Student: The target is triose-phosphate isomerase from Helicobacter pylori: MTKIAMANFKSAMPIFKSHAYLKELEKTLKPQHFDRVFVFPDFLGLLPNAFLHFTLGAQNAYPKDCGAFTGEITSKHLEELKIHTLLIGHSERRALLKESPSFLKEKFDFFKGKNFKIVYCIGEDLTTREKGFKAVKEFLNEQLENIDLNYSNLIVAYEPIWAIGTKKKRVFRRYLPHAWFFKTNLKSKNALIVWGEREYAKR

The starting nanobody, numbered sequentially, is: EVQLVESGGGLVQTGGSLRLSCTASGSTDNIMLMGWYRQVPGTQYELVAGIILGRIKIYEDSVKGRFTISRDNAKNTLYLQMNSLKPEDTGMYYCAGRLFDTGEYSWGQGTQVTVSS

In silico complex, binder last:
């Protein structure tokens, strides 16, 4: 069973604290804890990707190489930083930034064409969960409908509403704020589905 | 609570075929992934084939084109059609379901598949 750790910093880390954090994490993270570790600082919290013990990814990018897209981060910026891993479809972007299914498909197809590793996020809202697991399955299938599930660099991340966090790896808890930990039952390189286990502040 | 009952294992010659069946009962709507696992030498289990969210089929690379997974939703039964069997396919095959509410697995008892040369 493959063990994957992912840490999404969201917009919670000061810029230089993020930089110092990444450098310290490289020194302290031991490979035997997880098979793969991904870290997603906000764009200003990124460094050039020269790390051996984890993979840097971007929380978002606009689906263009470059151009007249004031304020947007593009593939050319990420490639200059040696970053080839991207989150697409995070629940906060769907809910707060109103990213539509068609826009998420545009992002997916563009970054697939750039051979990026894509972490595609799925998850139901509370209203859907209250309707039962049949409704949850339909909701999740709709989120996946327009995505090439055969893409070899695809990870699908499921973030359930009532995920029970664990006190796994005290070192990771101190160094991976807002982290969630994944276990996967797949050895396949394709369409890897990971189950999100969130850490709660209180148990 | 989910219960899984397997059947269909047995002894077959190289190049032969078997069909495994797994019937789920109980809170079956709680199953996110339903699949077949085989034990790799040592302590690991590997997913051989699975159905995610009732429709997305996945296969281990070594079985693609030889094995076909299917599901009868009315009977809550998962099938694994295994064709062109090889000696390296020999092992204990388990039906498993990963549950939405806990993220934990419910396992069947296992069924032995033996492929003779």
């Amino acid at each position: 069973m493959t063990k994957i750790a992912m840490a999404n910093f969201k917009s919670a880390m000061p810029i230089f604290k993020s930089h110092a954090y990444l450098k310290e994490l490289e020194k302290t993270l031991k490979p035997q804890h997880f098979d793969r570790v991904f870290v997603f600082p906000d764009f200003l919290g990124l460094l050039p990707n020269a790390f051996l013990h984890f993979t840097l990814g971007a929380q978002n990018a606009y689906p263009k190489d470059c151009g007249a897209f004031t304020g947007e981060i593009t593939s050319k910026h990420l490639e200059e930083l040696k970053i080839h891993t991207l989150l697409i479809g995070h629940s906060e972007r769907r809910a707060l930034l109103k990213e539509s299914p068609s826009f998420l498909k545009e992002k997916f197809d563009f970054f697939k064409g750039k051979n990026f590793k894509i972490v595609y996020c799925i998850g139901e809202d509370l209203t859907t969960r209250e309707k039962g697991f049949k409704a949850v399955k339909e909701f999740l299938n709709e989120q996946l409908e327009n995505i090439d599930l055969n893409y070899s660099n695809l990870i699908v991340a499921y973030e359930p509403i009532w995920a029970i966090g664990t006190k796994k790896k005290r070192v990771f808890r101190r160094y991976l704020p807002h982290a969630w930990f994944f276990k996967t039952n797949l050895k396949s390189k394709n369409a890897l589905i990971v189950w999100g286990e969130r850490e709660y502040a209180k148990r | 609570e989910v219960q899984l009952v397997e059947s269909g294992g047995g002894l077959v010659q190289t190049g032969g075929s078997l069909r495994l069946s797994c019937t789920a009962s109980g809170s079956t709507d709680n199953i996110m992934l339903m699949g077949w696992y085989r034990q790799v030498p040592g302590t690991q289990y590997e997913l051989v084939a699975g159905i995610i969210l009732g429709r997305i089929k996945i296969y281990e690379d070594s079985v693609k084109g030889r094995f076909t997974i299917s599901r009868d939703n009315a009977k809550n039964t998962l099938y694994l059609q295994m064709n062109s069997l090889k000696p390296e396919d020999t092992g204990m095959y388990y039906c498993a379901g990963r549950l939405f509410d806990t993220g934990e697995y419910s396992w069947g008892q296992g069924t032995q598949v033996t492929v003779s040369s």

Every structure and binding outcome here comes from prediction, and nothing is measured.

The first candidate is D29W+N30F+R55L. In CDR1, D29 hydrogen-bonds through backbone to target K137 and N30 rests on target F133, while R55 in CDR2 lies against target N141. Does it gain or lose affinity?

Tutor: It loses a great deal of predicted affinity. No reliable pose emerges, so the cause is unclear, though three polar side chains turning hydrophobic may be too much.

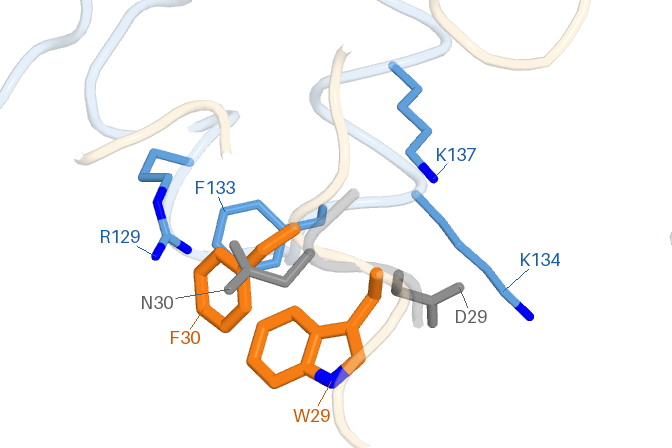
D29W and N30F on the earlier pose near target F133, K134 and K137, with old side chains gray, new ones orange and target residues blue. Each close-up shows one of several predicted models, with close polar atoms joined by dashes; only those that persist from model to model count as bonds in the text.

Student: D29E+G103I changes D29 again, plus a CDR3 glycine that grazes target W195. Is it tighter or looser than the start?

Tutor: Looser, by prediction, and again the pose is uncertain. Glutamate keeps the charge, so its extra length or the branched isoleucine could be responsible.

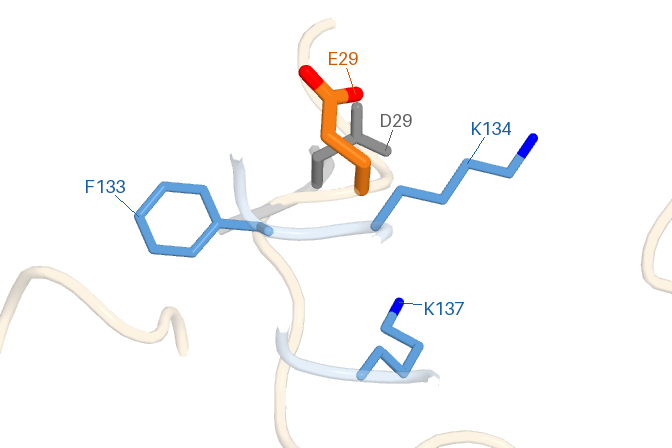
D29E with target F133, K134 and K137.

Student: R98L+G103L+Y105F is all in CDR3. R98 packs against target W195 and hydrogen-bonds to the backbone of target K183, G103 skims W195, and Y105 hydrogen-bonds to and rests on target N185. Does this reduce affinity?

Tutor: No, predicted affinity increases, and this becomes the current lead. L98 keeps the W195 contact, L103 reaches target Y158 and G196, and F105 has no lasting partner. Hydrophobic packing on this aromatic patch plausibly outweighs the lost hydrogen bonds, though no single mutation can be credited.

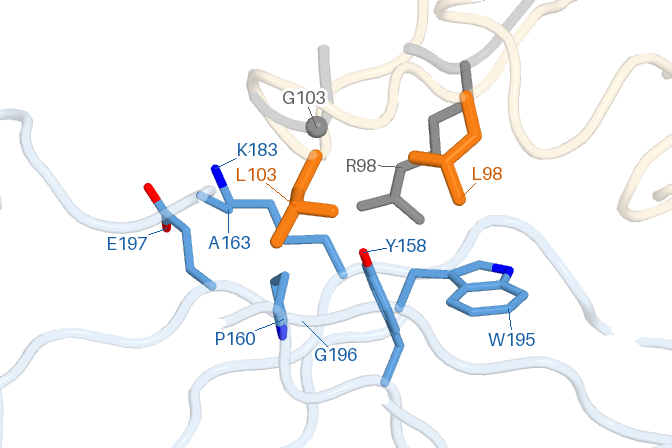
G103L and R98L with target Y158, K183, W195 and G196.

Student: In the current lead, D29 touches target K134 as well as K137, D101 brushes target F133, and E104 forms a salt bridge with target K183 while sitting near the like-charged target E197. Does D29N+D101R+E104D gain or lose?

Tutor: It loses predicted affinity. The pose moves, N29 and D104 hold no steady contacts, and R101 only grazes target R129. Aspartate may be too short for the salt bridge, and two arginines make poor neighbors.

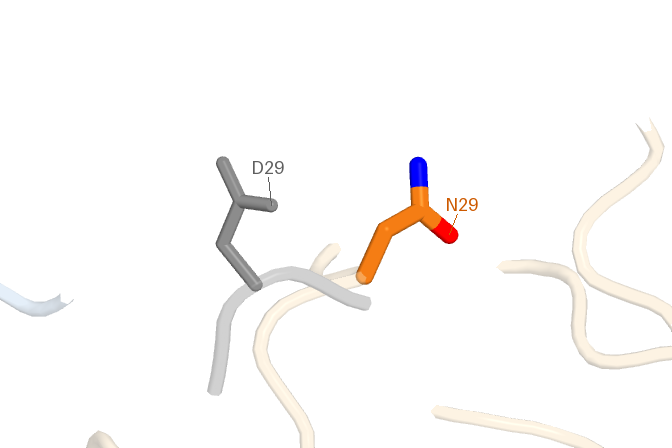
D29N, with the old binder laid onto the new pose.

Student: What about L53I+F100L? L53 in CDR2 packs against target K137, L140 and N141, with a backbone hydrogen bond to N141. F100 in CDR3 sits among target F133, V136, K137, L140 and Y158. Tighter or looser?

Tutor: Neither; predicted affinity roughly matches the current lead, which stays. In a shifted pose, I53 keeps its packing without the hydrogen bond, while L100 loses L140 but gains a backbone hydrogen bond to target R129. Both remain hydrophobic, which probably explains the tolerance.

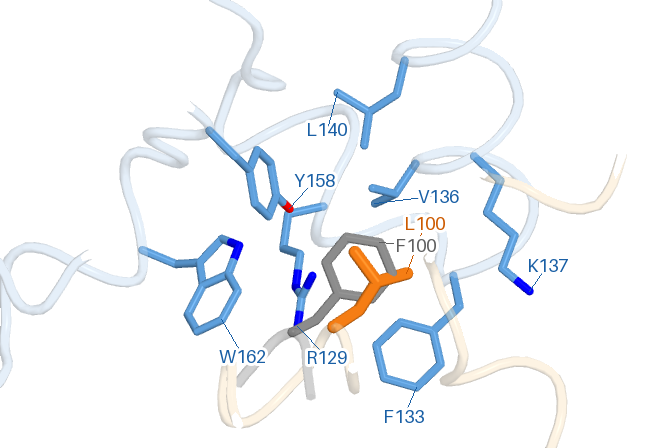
F100L with target R129, F133, V136, K137, L140 and Y158.

Student: D29I+M32W replaces the aspartate beside target K134 and K137, and a CDR1 methionine lying on target Y158 and W195. Does it reduce affinity?

Tutor: Yes, predicted affinity falls sharply, with no dependable pose. Tryptophan may be too bulky where a flexible methionine fits, but the change at 29 could also be responsible.

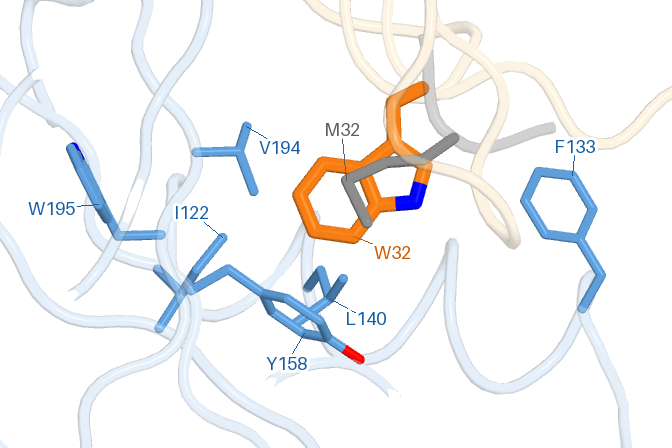
M32W with target F133, L140, Y158 and W195.

Student: M32Y+I58V changes that methionine again, along with a CDR2 isoleucine that has no stable contact in the current lead. Gain or loss?

Tutor: A large predicted loss. Y32 keeps target Y158 but not W195, and V58 touches target L186. As the pose shifts, the binder's L103 also loses Y158. Both aromatic replacements at 32 fare badly, suggesting there is little room for a ring.

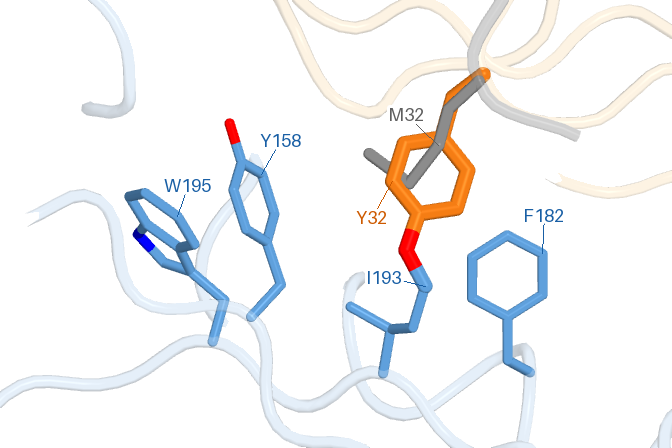
M32Y with target Y158 and W195.

Student: D29M+N30T alters the pair touching target K134, K137 and F133. Tighter or looser?

Tutor: Looser in the model. Both new residues merely graze F133, and in the shifted pose the binder's L53 and F100 lose K137. The original pair may help seat the binder against this helix.

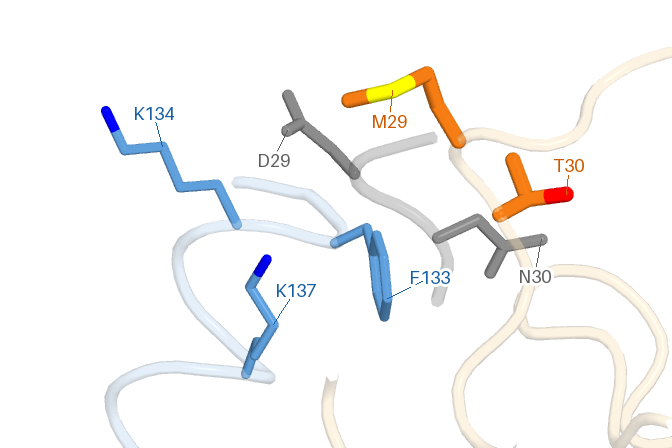
D29M and N30T with target F133, K134 and K137.

Student: In L33R+L53V, CDR1's L33 only brushes target W195, while L53 contacts target K137, L140 and N141. Does affinity drop?

Tutor: Yes, the predicted drop is large. R33 hydrogen-bonds to the backbone of target I193, and V53 keeps L140 and N141 but loses K137 as the pose moves. Placing a charge beside hydrophobic residues may cost more than the bond returns, and valine may be too short.

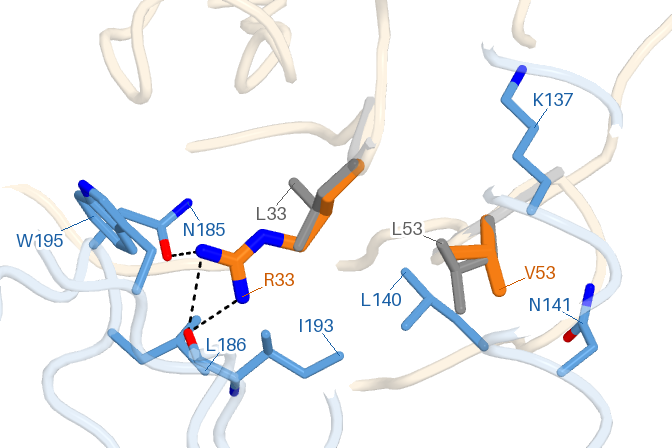
L53V and L33R with target K137, L140, N141, I193 and W195.

Student: L98M+E104L changes the leucine on target W195 and the glutamate paired with target K183, near E197. Does it gain or lose?

Tutor: It loses predicted affinity. M98 still lies on W195, but L104 finds no steady partner. The missing salt bridge is the likelier cause, consistent with the earlier candidate carrying E104D.

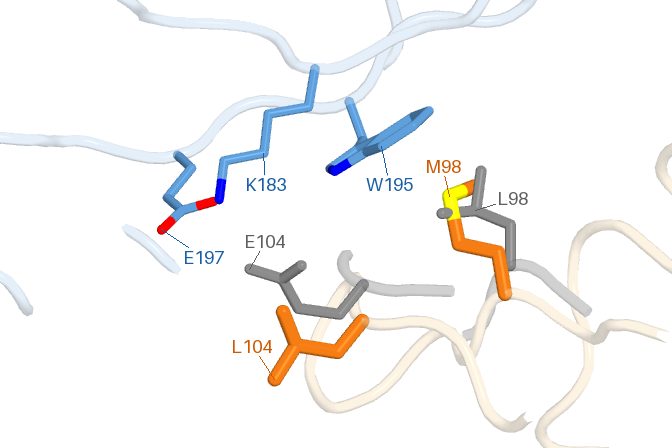
E104L and L98M with target K183, W195 and E197.

Student: For I56T+F105H, I56 in CDR2 rests on target L149, and F105 has no lasting contact. Tighter or looser?

Tutor: Tighter by prediction, making it the current lead. T56 still touches L149, and H105 has no steady partner. The pose shifts so that the binder's I52 and I58 also reach L149, and its K57 makes a backbone hydrogen bond to target N150. The gain may come from this reseating of CDR2, since the mutated residues add no contacts themselves.

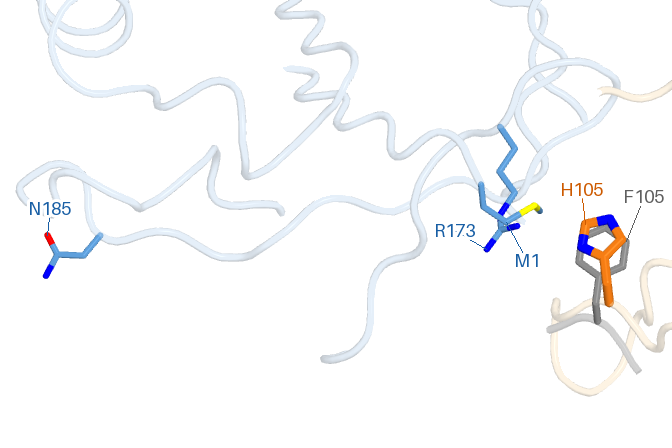
F105H with target M1, R173 and N185.

Student: In this lead, L98 has no steady contact and L103 packs against target Y158. Does L98D+L103Q reduce affinity?

Tutor: No, predicted affinity holds about steady, and the current lead stays. D98 grazes target I193, while Q103 lies against target K183 and W195. The pose shifts, and the binder's D101 gains a salt bridge with target R129, which may compensate. So leucine does not seem essential at either position.

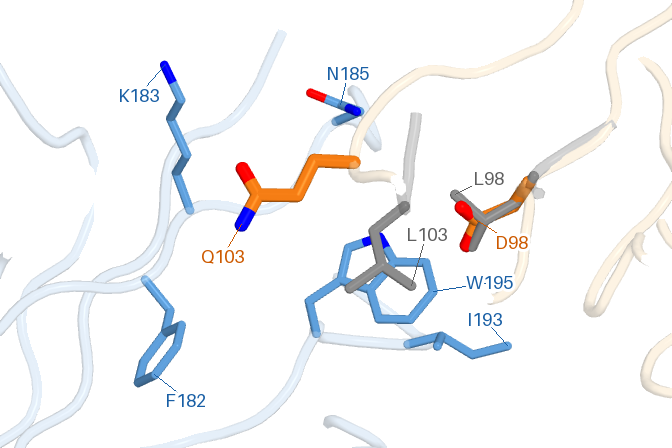
L103Q and L98D with target K183, I193 and W195, the old binder laid onto the new pose.

Student: D29Q+L99I changes the aspartate at target K134 and K137, and a CDR3 leucine with no regular contact. Gain or loss?

Tutor: A predicted loss. Q29 keeps the backbone hydrogen bond to K137 but leaves K134, and I99 still has no steady partner. The binder's F100 loses target K137 and L140, so either mutation may be disturbing its fit indirectly.

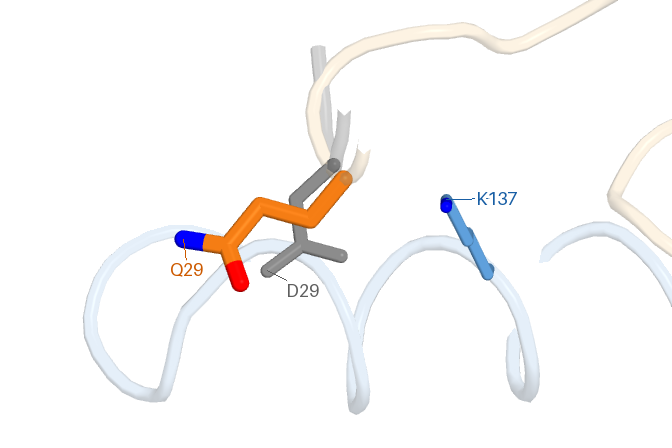
D29Q with target K137, the old binder laid onto the new pose.

Student: T56I+T102S+H105L restores isoleucine at the position touching target L149 and changes two CDR3 residues without stable contacts. Tighter or looser?

Tutor: Looser, as modelled. I56 keeps L149, S102 stays free, and L105 meets target N185. But the pose shifts, and the contacts that the binder's I52, K57 and I58 had gained with target L149 and N150 disappear. That hints that threonine at 56 supports this CDR2 arrangement.

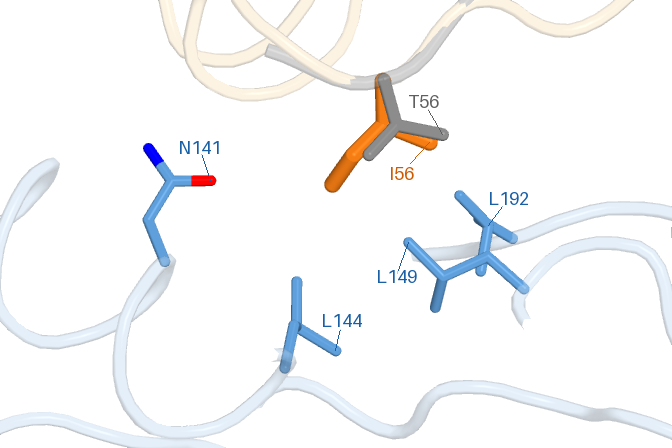
T56I with target N141, L144 and L149, the old binder laid onto the new pose.

Student: I52F+H105L changes a CDR2 isoleucine resting on target L149, and again the histidine with no steady partner. Does it reduce affinity?

Tutor: No, predicted affinity rises, and this is now the current lead. F52 packs against target L144 and I193. In the shifted pose, L105 touches target M1, and the binder's framework Q44 hydrogen-bonds to the M1 backbone. H105L also appears in the preceding, looser candidate, so the larger ring filling a hydrophobic patch is the likelier explanation, though it is not isolated.

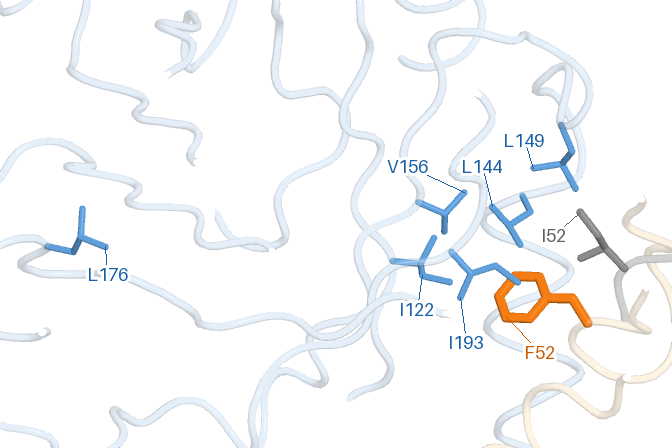
I52F with target L144, L149 and I193.

Student: In D29V+L103S, D29 still contacts target K134 and K137, while L103 packs against target Y158 and makes a backbone hydrogen bond to target W195. Gain or loss?

Tutor: A large predicted loss. V29 has no lasting contact, and S103 only skims W195. The pose moves, and the binder's I31 loses its backbone hydrogen bond to K137. Both CDR1 and CDR3 appear to lose support.

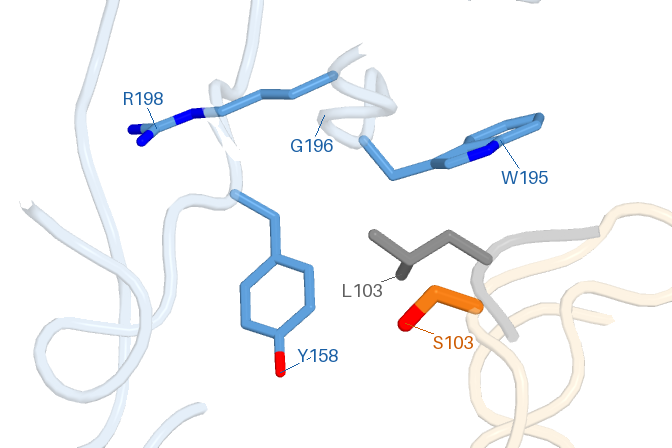
L103S with target Y158, W195 and G196.

Student: Which design is best overall?

Tutor: The current lead, carrying I52F+I56T+R98L+G103L+Y105L relative to the start. It is predicted to bind far better, with a confidently modelled interface: EVQLVESGGGLVQTGGSLRLSCTASGSTDNIMLMGWYRQVPGTQYELVAGIFLGRTKIYEDSVKGRFTISRDNAKNTLYLQMNSLKPEDTGMYYCAGLLFDTLELSWGQGTQVTVSS

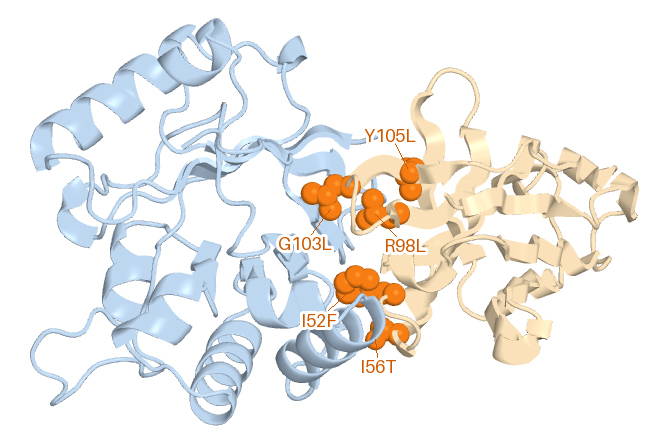
The final complex, with the target pale blue, the binder pale orange and side chains that differ from the start as orange spheres.

Student: What does this target want from a binder?

Tutor: The predictions favor hydrophobic side chains on its hydrophobic patches. Binder position 100 takes phenylalanine or leucine among target F133, V136 and Y158. Position 53 takes leucine or isoleucine against target L140 and N141, and phenylalanine at 52 suits target L144 and I193. Around target Y158 and W195, they favor methionine at 32 and leucines at 98 and 103, although aspartate at 98 with glutamine at 103 is tolerated.

Among polar residues, they favor threonine at 56 beside target L149, glutamate at 104 for target K183, and aspartate at 29 beside target K134 and K137. Every candidate replacing D29 loses predicted affinity, even with close relatives, though always alongside other mutations. With the same caveat, avoid aromatic rings at 32, arginine at 33, valine at 53, serine at 103 and anything that breaks the salt bridge from 104.